Engineer: The surface this binder covers is a patch of helices, with neighbouring strands and loops, on an HTH arsR-type domain-containing protein from unclassified Candidatus Bathyarchaeota.

The target sequence is MSARSKILSVIEAKPSSAKEISGETGLNYSSVLHHLKLLEHEGIVARKGGRPYVWFTTGAGQLRLEQLIKESPH

The starting minibinder, 91 residues long, is MSIEAYLTVLVLAIMEGDEEGFEEVLLEVATTKKAIENFFKKHKRALEAIARYEVAKPYRGSGLSEEELEKIAERVMERVEEMFKEVAEKQ

A model of the two together, with the target as the first chain:
């Protein structure tokens, strides 16, 4: 199971901090934050709060779909 | 992971308030006092730019001026620099 899939699996079950995701997936902290930033850029996850941020899924592909259809309303 | 990715993650760890995570990430790229100090010197300007970029995100729409956002970014960078020193001294 890929790092990306492990992280998404945790967040889908419960919005979580990067530290919590690292603990639940066994991935090192740097890898977790790196993938979260990539997923955020893709529009698949978002963060809220701070100290710590809580990461959550935006729904499969909704932000990515909105990026692809910028030329039209959704 | 690219160097730019590591720099971003280091800033994010500080903004997360996770000093333990910061140390863990830093030790992945630099493990001696000298290496840690040199890494900071080499990348300080990039860290500053990343801090300004990442600070702007949570305060978007807050009504804060550019000056106020810059002060917050400066505080983040002060903490980043302190943590580099703390981790370096432990090695």
């Amino acid at each position: 199971m890929s790092a990306r899939s492990k992280i998404l699996s945790v967040i889908e079950a419960k919005p979580s901090s990067a530290k919590e995701i690292s603990g639940e997936t066994g991935l090192n902290y740097s890898s977790v934050l790196h993938h979260l930033k990539l997923l955020e850029h893709e529009g698949i996850v978002a963060r809220k709060g701070g100290r710590p941020y809580v990461w959550f899924t935006t729904g499969a592909g909704q932000l990515r779909l909105e990026q692809l259809i910028k030329e039209s309303p959704h | 992971m690219s160097i730019e990715a590591y720099l971003t993650v280091l800033v994010l760890a500080i903004m997360e308030g996770d000093e333990e995570g910061f140390e863990e990430v830093l030790l992945e790229v630099a493990t001696t006092k000298k290496a840690i100090e040199n890494f900071f010197k080499k990348h300080k300007r990039a860290l500053e730019a990343i801090a300004r970029y990442e600070v702007a995100k949570p305060y978007r729409g807050s009504g804060l001026s550019e000056e106020e956002l810059e002060k917050i970014a400066e505080r983040v960078m002060e903490r980043v620099e302190e943590m580099f020193k703390e981790v370096a001294e432990k090695q």

Analyst: That surface offers aromatic rings at Tyr29 and Tyr53, a small Ser30, a nonpolar Leu33, and positive charges at Lys19, Lys37 and Arg47. All structures and effects here are computed, not measured.

Engineer: Each variant builds on the running best, initially the starting design. What do Asp18Trp and Glu24Ile do?

Analyst: They are predicted to be strongly deleterious, and are dropped. The binder's loop residue Asp18 forms a salt bridge with target Lys19 and a hydrogen bond with Tyr29, while Glu24 only grazes the target. Losing those polar links may matter, but the variant has no reliable placement to inspect.

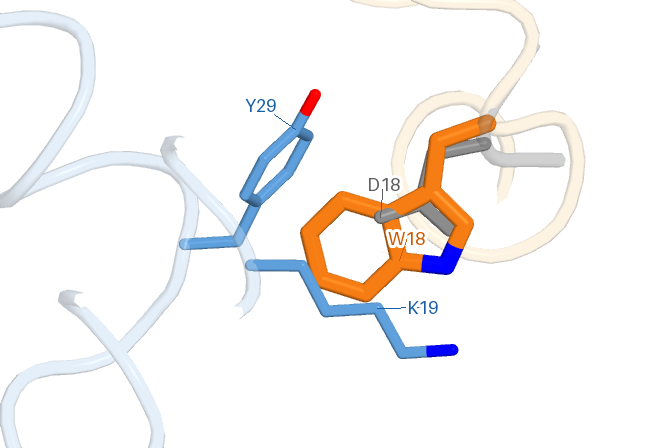
Asp18Trp beside target Lys19 and Tyr29, with the old side chain gray, the new one orange and target residues blue. These views use one predicted model apiece and draw its polar contacts as dashes; the description keeps to bonds found in a majority of the models.

Engineer: What about Val9Ala, in the first helix?

Analyst: The prediction is strongly deleterious, so the starting design stays. Val9 rests against target Ser30, Leu33 and His34. Alanine presumably fills less of that space, though its position is uncertain.

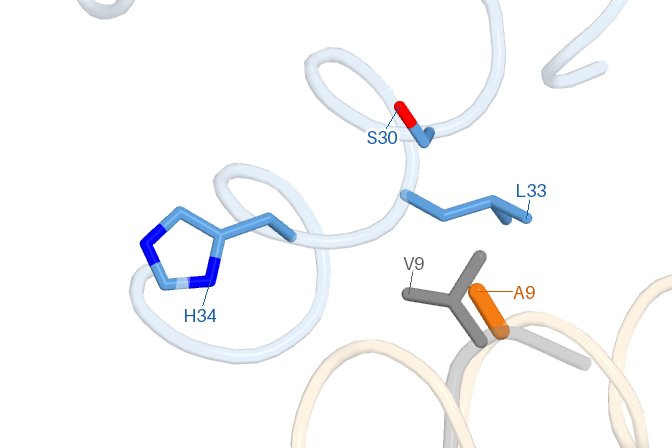
Val9Ala with target Ser30, Leu33 and His34.

Engineer: And Leu12Tyr with Ala13Asp, further along that helix?

Analyst: This pair is predicted to be highly deleterious and is discarded. Leu12 lies against target Lys37, and Ala13 against target Tyr29. No dependable complex emerges; a larger ring could crowd the interface, or aspartate could be costly to bury.

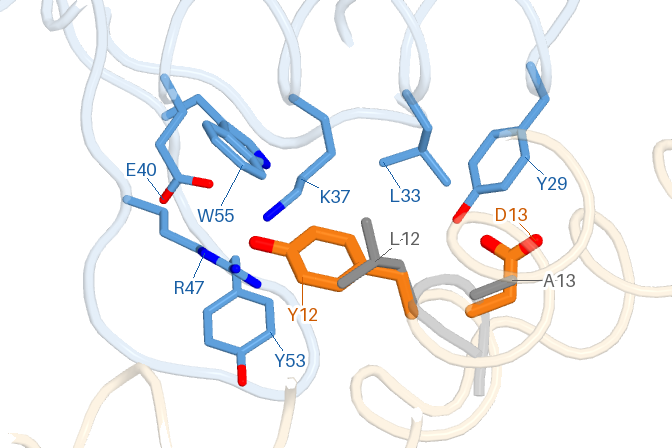
Leu12Tyr and Ala13Asp overlaid on the earlier design's pose, near target Tyr29, Leu33, Lys37 and Tyr53.

Engineer: How does Val25Thr fare, in the second helix?

Analyst: It is predicted to be strongly beneficial and becomes the running best. Valine touches target Tyr29 and Ser30; threonine, similar in size but carrying a hydroxyl, touches only Ser30. Target Tyr29 now meets binder Val9 and hydrogen-bonds to Glu16, and the backbone of binder Ile14 bonds to target Arg51. Val9 loses target His34, and Glu16 its bond to the target's Tyr53 backbone. The gain may come from this resettling around Tyr29.

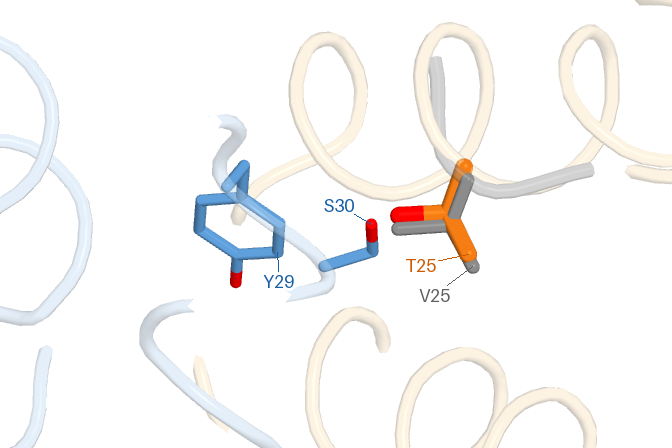
Val25Thr with target Tyr29 and Ser30.

Engineer: With Thr25 in place, what comes of Leu12Trp and Met15Tyr?

Analyst: A large deleterious effect is predicted, and neither is kept. On the first helix, Leu12 contacts target Leu33 and Lys37, and Met15 contacts target Tyr53. Rigid rings may fit less well than these aliphatic chains, but the new contacts cannot be established.

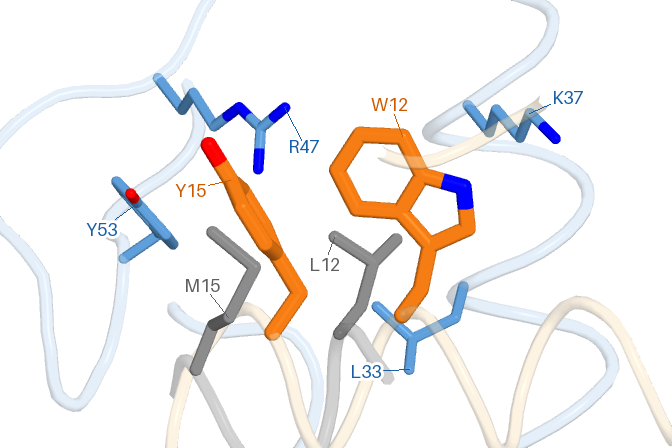
Leu12Trp and Met15Tyr with target Leu33, Lys37, Arg47 and Tyr53.

Engineer: Suppose the replacements are Met15Arg and Gly17Lys.

Analyst: That variant is predicted to be strongly deleterious and is set aside. It replaces the methionine against target Tyr53 and a loop glycine that brushes target Arg51. Two added positive charges could be repelled by this basic surface, although there is no trustworthy arrangement to confirm it.

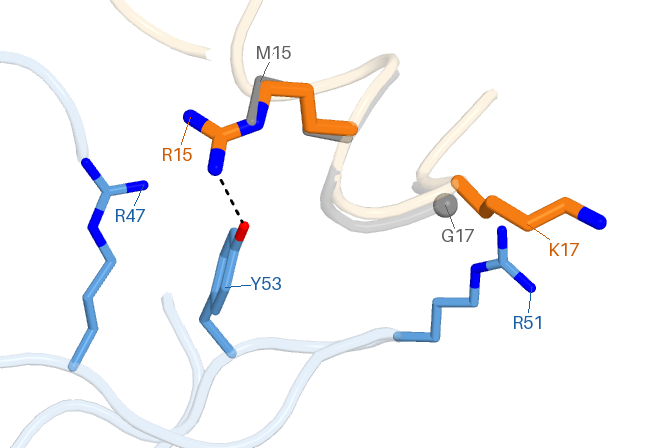
Met15Arg and Gly17Lys with target Arg47, Arg51 and Tyr53.

Engineer: What does Val9Ala do in the Thr25 background?

Analyst: Here too it is predicted to be strongly deleterious, so the running best is unchanged. Alanine retains target Ser30 and Leu33 but lacks valine's reach to Tyr29, which suggests looser packing in this setting.

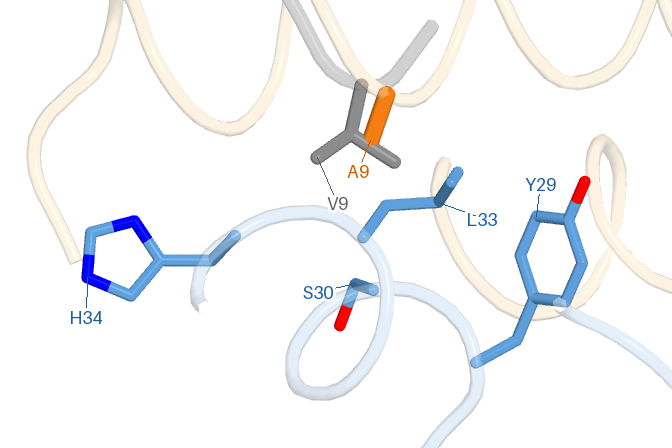
Val9Ala with target Tyr29, Ser30, Leu33 and His34.

Engineer: And Met1Leu together with Gly21Ile?

Analyst: They come out as highly deleterious in the prediction and are dropped. The binder's terminal Met1 lies on target Ser30 and His34, while second-helix Gly21 skims target Tyr29. Isoleucine may find no room there, but the variant cannot be placed reliably, and either replacement could be responsible.

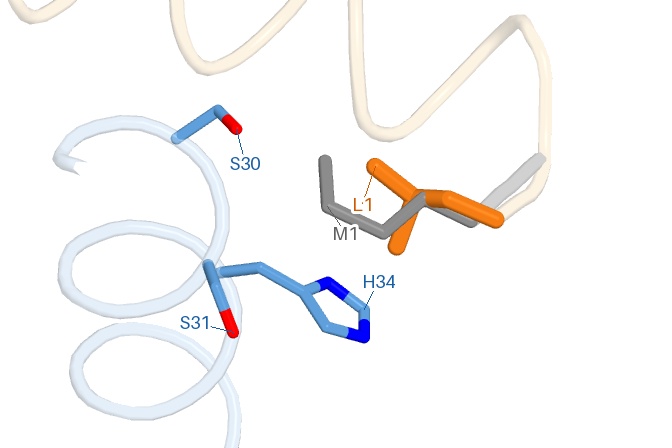
Met1Leu overlaid on the earlier design's pose, with target Ser30, Ser31 and His34.

Engineer: What about Gly21Leu with Thr25Ala?

Analyst: The predicted effect is strongly deleterious, so Gly21 and Thr25 remain. The pair adds bulk near target Tyr29 and trims the side chain resting on target Ser30, removing its hydroxyl. Either could disturb the second helix's fit; the resulting contacts are unresolved.

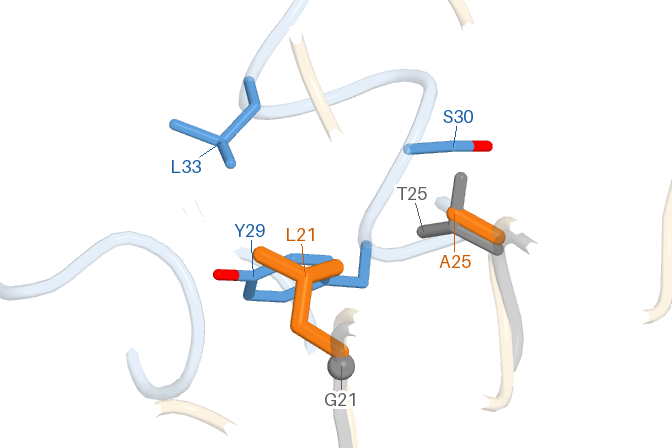
Gly21Leu and Thr25Ala overlaid on the earlier design's pose, with target Tyr29, Ser30 and Leu33.

Engineer: How do Glu16Ala and Glu24Tyr compare with the running best?

Analyst: They are predicted to be deleterious by a wide margin and are not retained. First-helix Glu16 hydrogen-bonds to target Tyr29 and leans on Tyr53, whereas second-helix Glu24 hardly reaches the target. Alanine cannot supply that side-chain bond, a plausible cause, though no convincing complex is available to check.

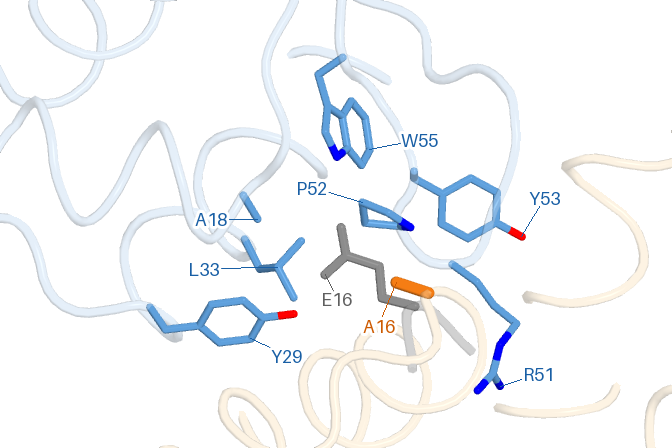
Glu16Ala with target residues including Tyr29, Pro52, Tyr53 and Trp55.

Engineer: What happens with Ala13Ile and Asp18Val?

Analyst: The pair is predicted to be deleterious and is left behind. Binder residue 13 shifts from target Tyr29 to Leu33, while Val18 keeps aspartate's contact with target Tyr29 and adds Lys19. Despite some new packing elsewhere, Tyr29 loses its contact with binder Val9 and its hydrogen bond to Glu16. Extra nonpolar contact apparently does not make up for that.

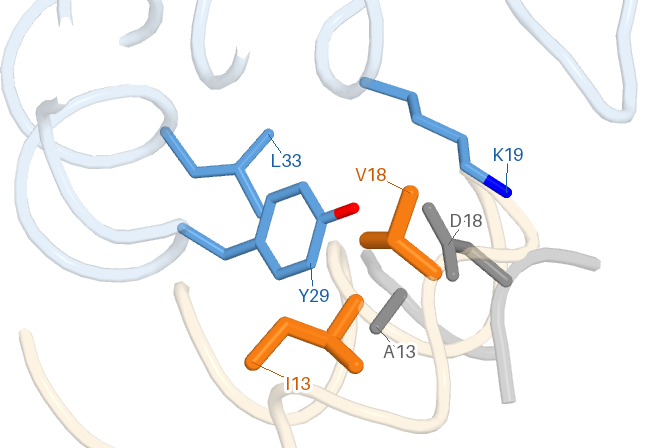
Asp18Val and Ala13Ile with target Lys19, Tyr29 and Leu33.

Engineer: And Val9Ala combined with Lys57Val?

Analyst: This combination is predicted to be beneficial, and both replacements enter the running best. Third-helix Lys57 has a salt bridge to target Glu40 but sits near the positive Lys37 and Arg47. Valine instead packs against Arg47, probably relieving repulsion. Ala9 again gives up target Tyr29, and binder Ile14 loses its bond to Arg51, while binder Met1, Tyr6 and Glu16 gain target Ser31, Ser30 and Pro52, respectively. Since Val9Ala alone is deleterious on the same background, Lys57Val appears to make the difference.

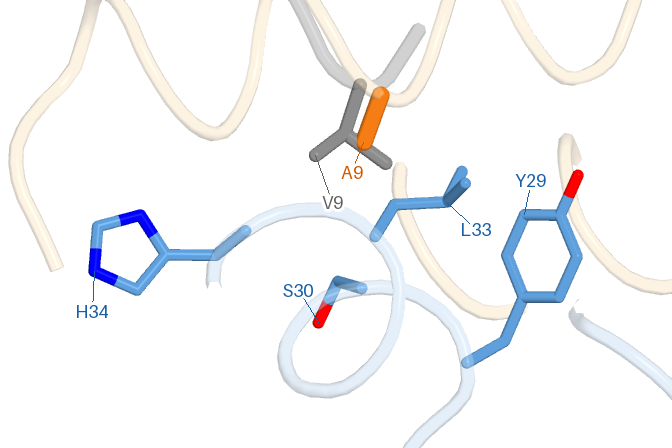
Val9Ala beside target Tyr29, Ser30, Leu33 and His34.

Engineer: From there, what does Leu12Arg do?

Analyst: It is predicted to be strongly deleterious, so leucine stays. Leu12 sits against target Leu33 and Lys37. Arginine's placement is uncertain, but it would likely spoil nonpolar packing and bring like charges together.

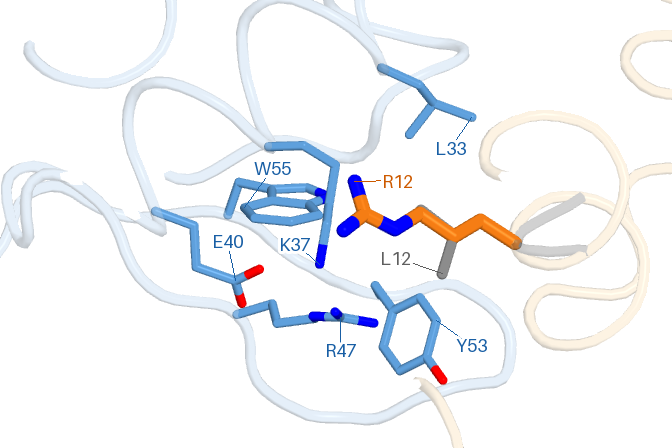
Leu12Arg overlaid on the earlier design's pose, near target Leu33, Lys37, Glu40 and Arg47.

Engineer: What about Ala5Ile with Ala9Val?

Analyst: The prediction is highly deleterious, and both alanines remain. Binder residue 5, on the first helix, touches target His34 either way, and Val9 regains target Tyr29. However, binder Met1, Tyr6 and Thr8 lose target Ser31, Ser30 and Lys37, respectively. The combined bulk may lift this end of the helix; valine alone cannot be blamed, given that earlier backgrounds favor it.

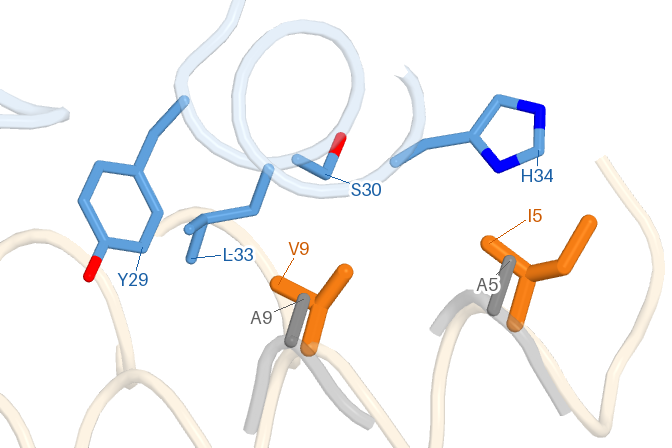
Ala9Val and Ala5Ile with target Tyr29, Ser30, Leu33 and His34.

Engineer: How do Asp18Tyr and Pro58Thr fare?

Analyst: They are predicted to be beneficial, and both carry forward. Asp18 here touches only target Tyr29, whereas tyrosine spans Lys19 and Tyr29. On the third helix, Pro58 scarcely meets target Tyr53, but threonine packs against it and adds a hydrogen bond. Binder Leu12 trades target Lys37 for Tyr53, and the Ala13 backbone bonds to target Tyr29, although binder Glu20 loses its salt bridge to Lys19. Closer engagement of both target tyrosines may explain the gain, which cannot be assigned to either replacement alone.

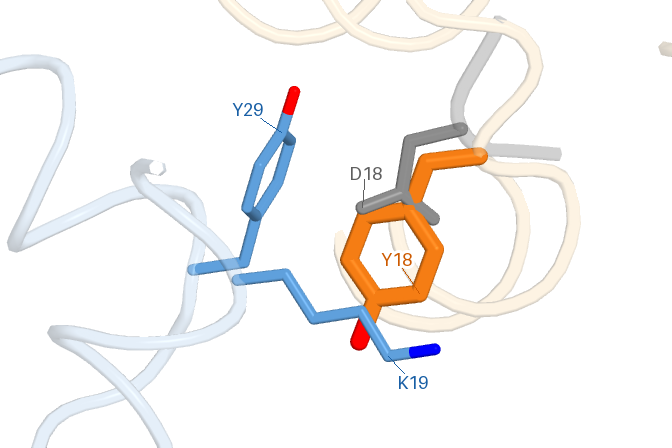
Asp18Tyr with target Lys19 and Tyr29.

Engineer: And Ala9Pro with Glu16Ile?

Analyst: A strongly deleterious effect is predicted, and the pair is dropped. Ala9 contacts target Ser30 and Leu33. Glu16 lies against target Pro52 and Tyr53, and hydrogen-bonds to Tyr29 and the Tyr53 backbone. The variant has no dependable placement, but proline tends to break helices, and isoleucine's side chain cannot form those bonds.

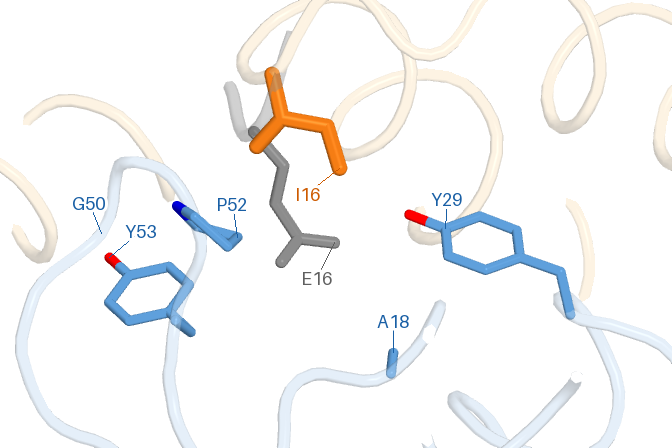
Glu16Ile with target residues including Tyr29, Pro52 and Tyr53.

Engineer: Which design is best overall?

Analyst: The one carrying Val9Ala, Asp18Tyr, Val25Thr, Lys57Val and Pro58Thr. Together these are predicted to be strongly beneficial relative to the start, and the interface is modelled with confidence.

Its sequence is MSIEAYLTALVLAIMEGYEEGFEETLLEVATTKKAIENFFKKHKRALEAIARYEVAVTYRGSGLSEEELEKIAERVMERVEEMFKEVAEKQ

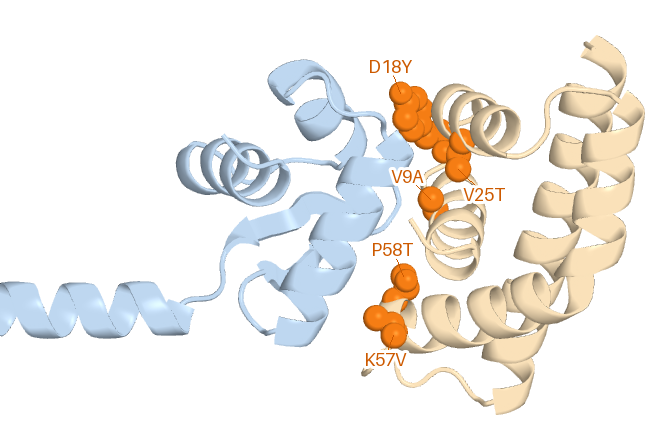
The whole final complex, with the target pale blue, the binder pale orange and side chains that differ from the start as orange spheres.

Engineer: So what does this target want from a binder?

Analyst: The predictions favor surrounding target Tyr29 and Tyr53 with both packing and hydrogen bonds. The binder's first helix carries much of this, with aliphatic Leu12 and Met15, a small Ala13, and Glu16 linking both tyrosines. Aromatic Tyr18 and hydroxyl-bearing Thr58 are favored as a pair. Near target Ser30, the small polar Thr25 is the clearest single gain, and binder Glu28 adds hydrogen bonds. Facing target Lys37 and Arg47, the favored design has acidic Glu54 for salt bridges and uncharged Val57. Binder position 9 suits valine or alanine, depending on the other residues present.

The predictions disfavor positive charge near the target's basic residues, most clearly at binder position 12. With less certainty, because the replacements come in pairs, they also argue against bulk at positions 5, 13 and 21, aromatic rings at 12, proline at 9, and giving up Glu16.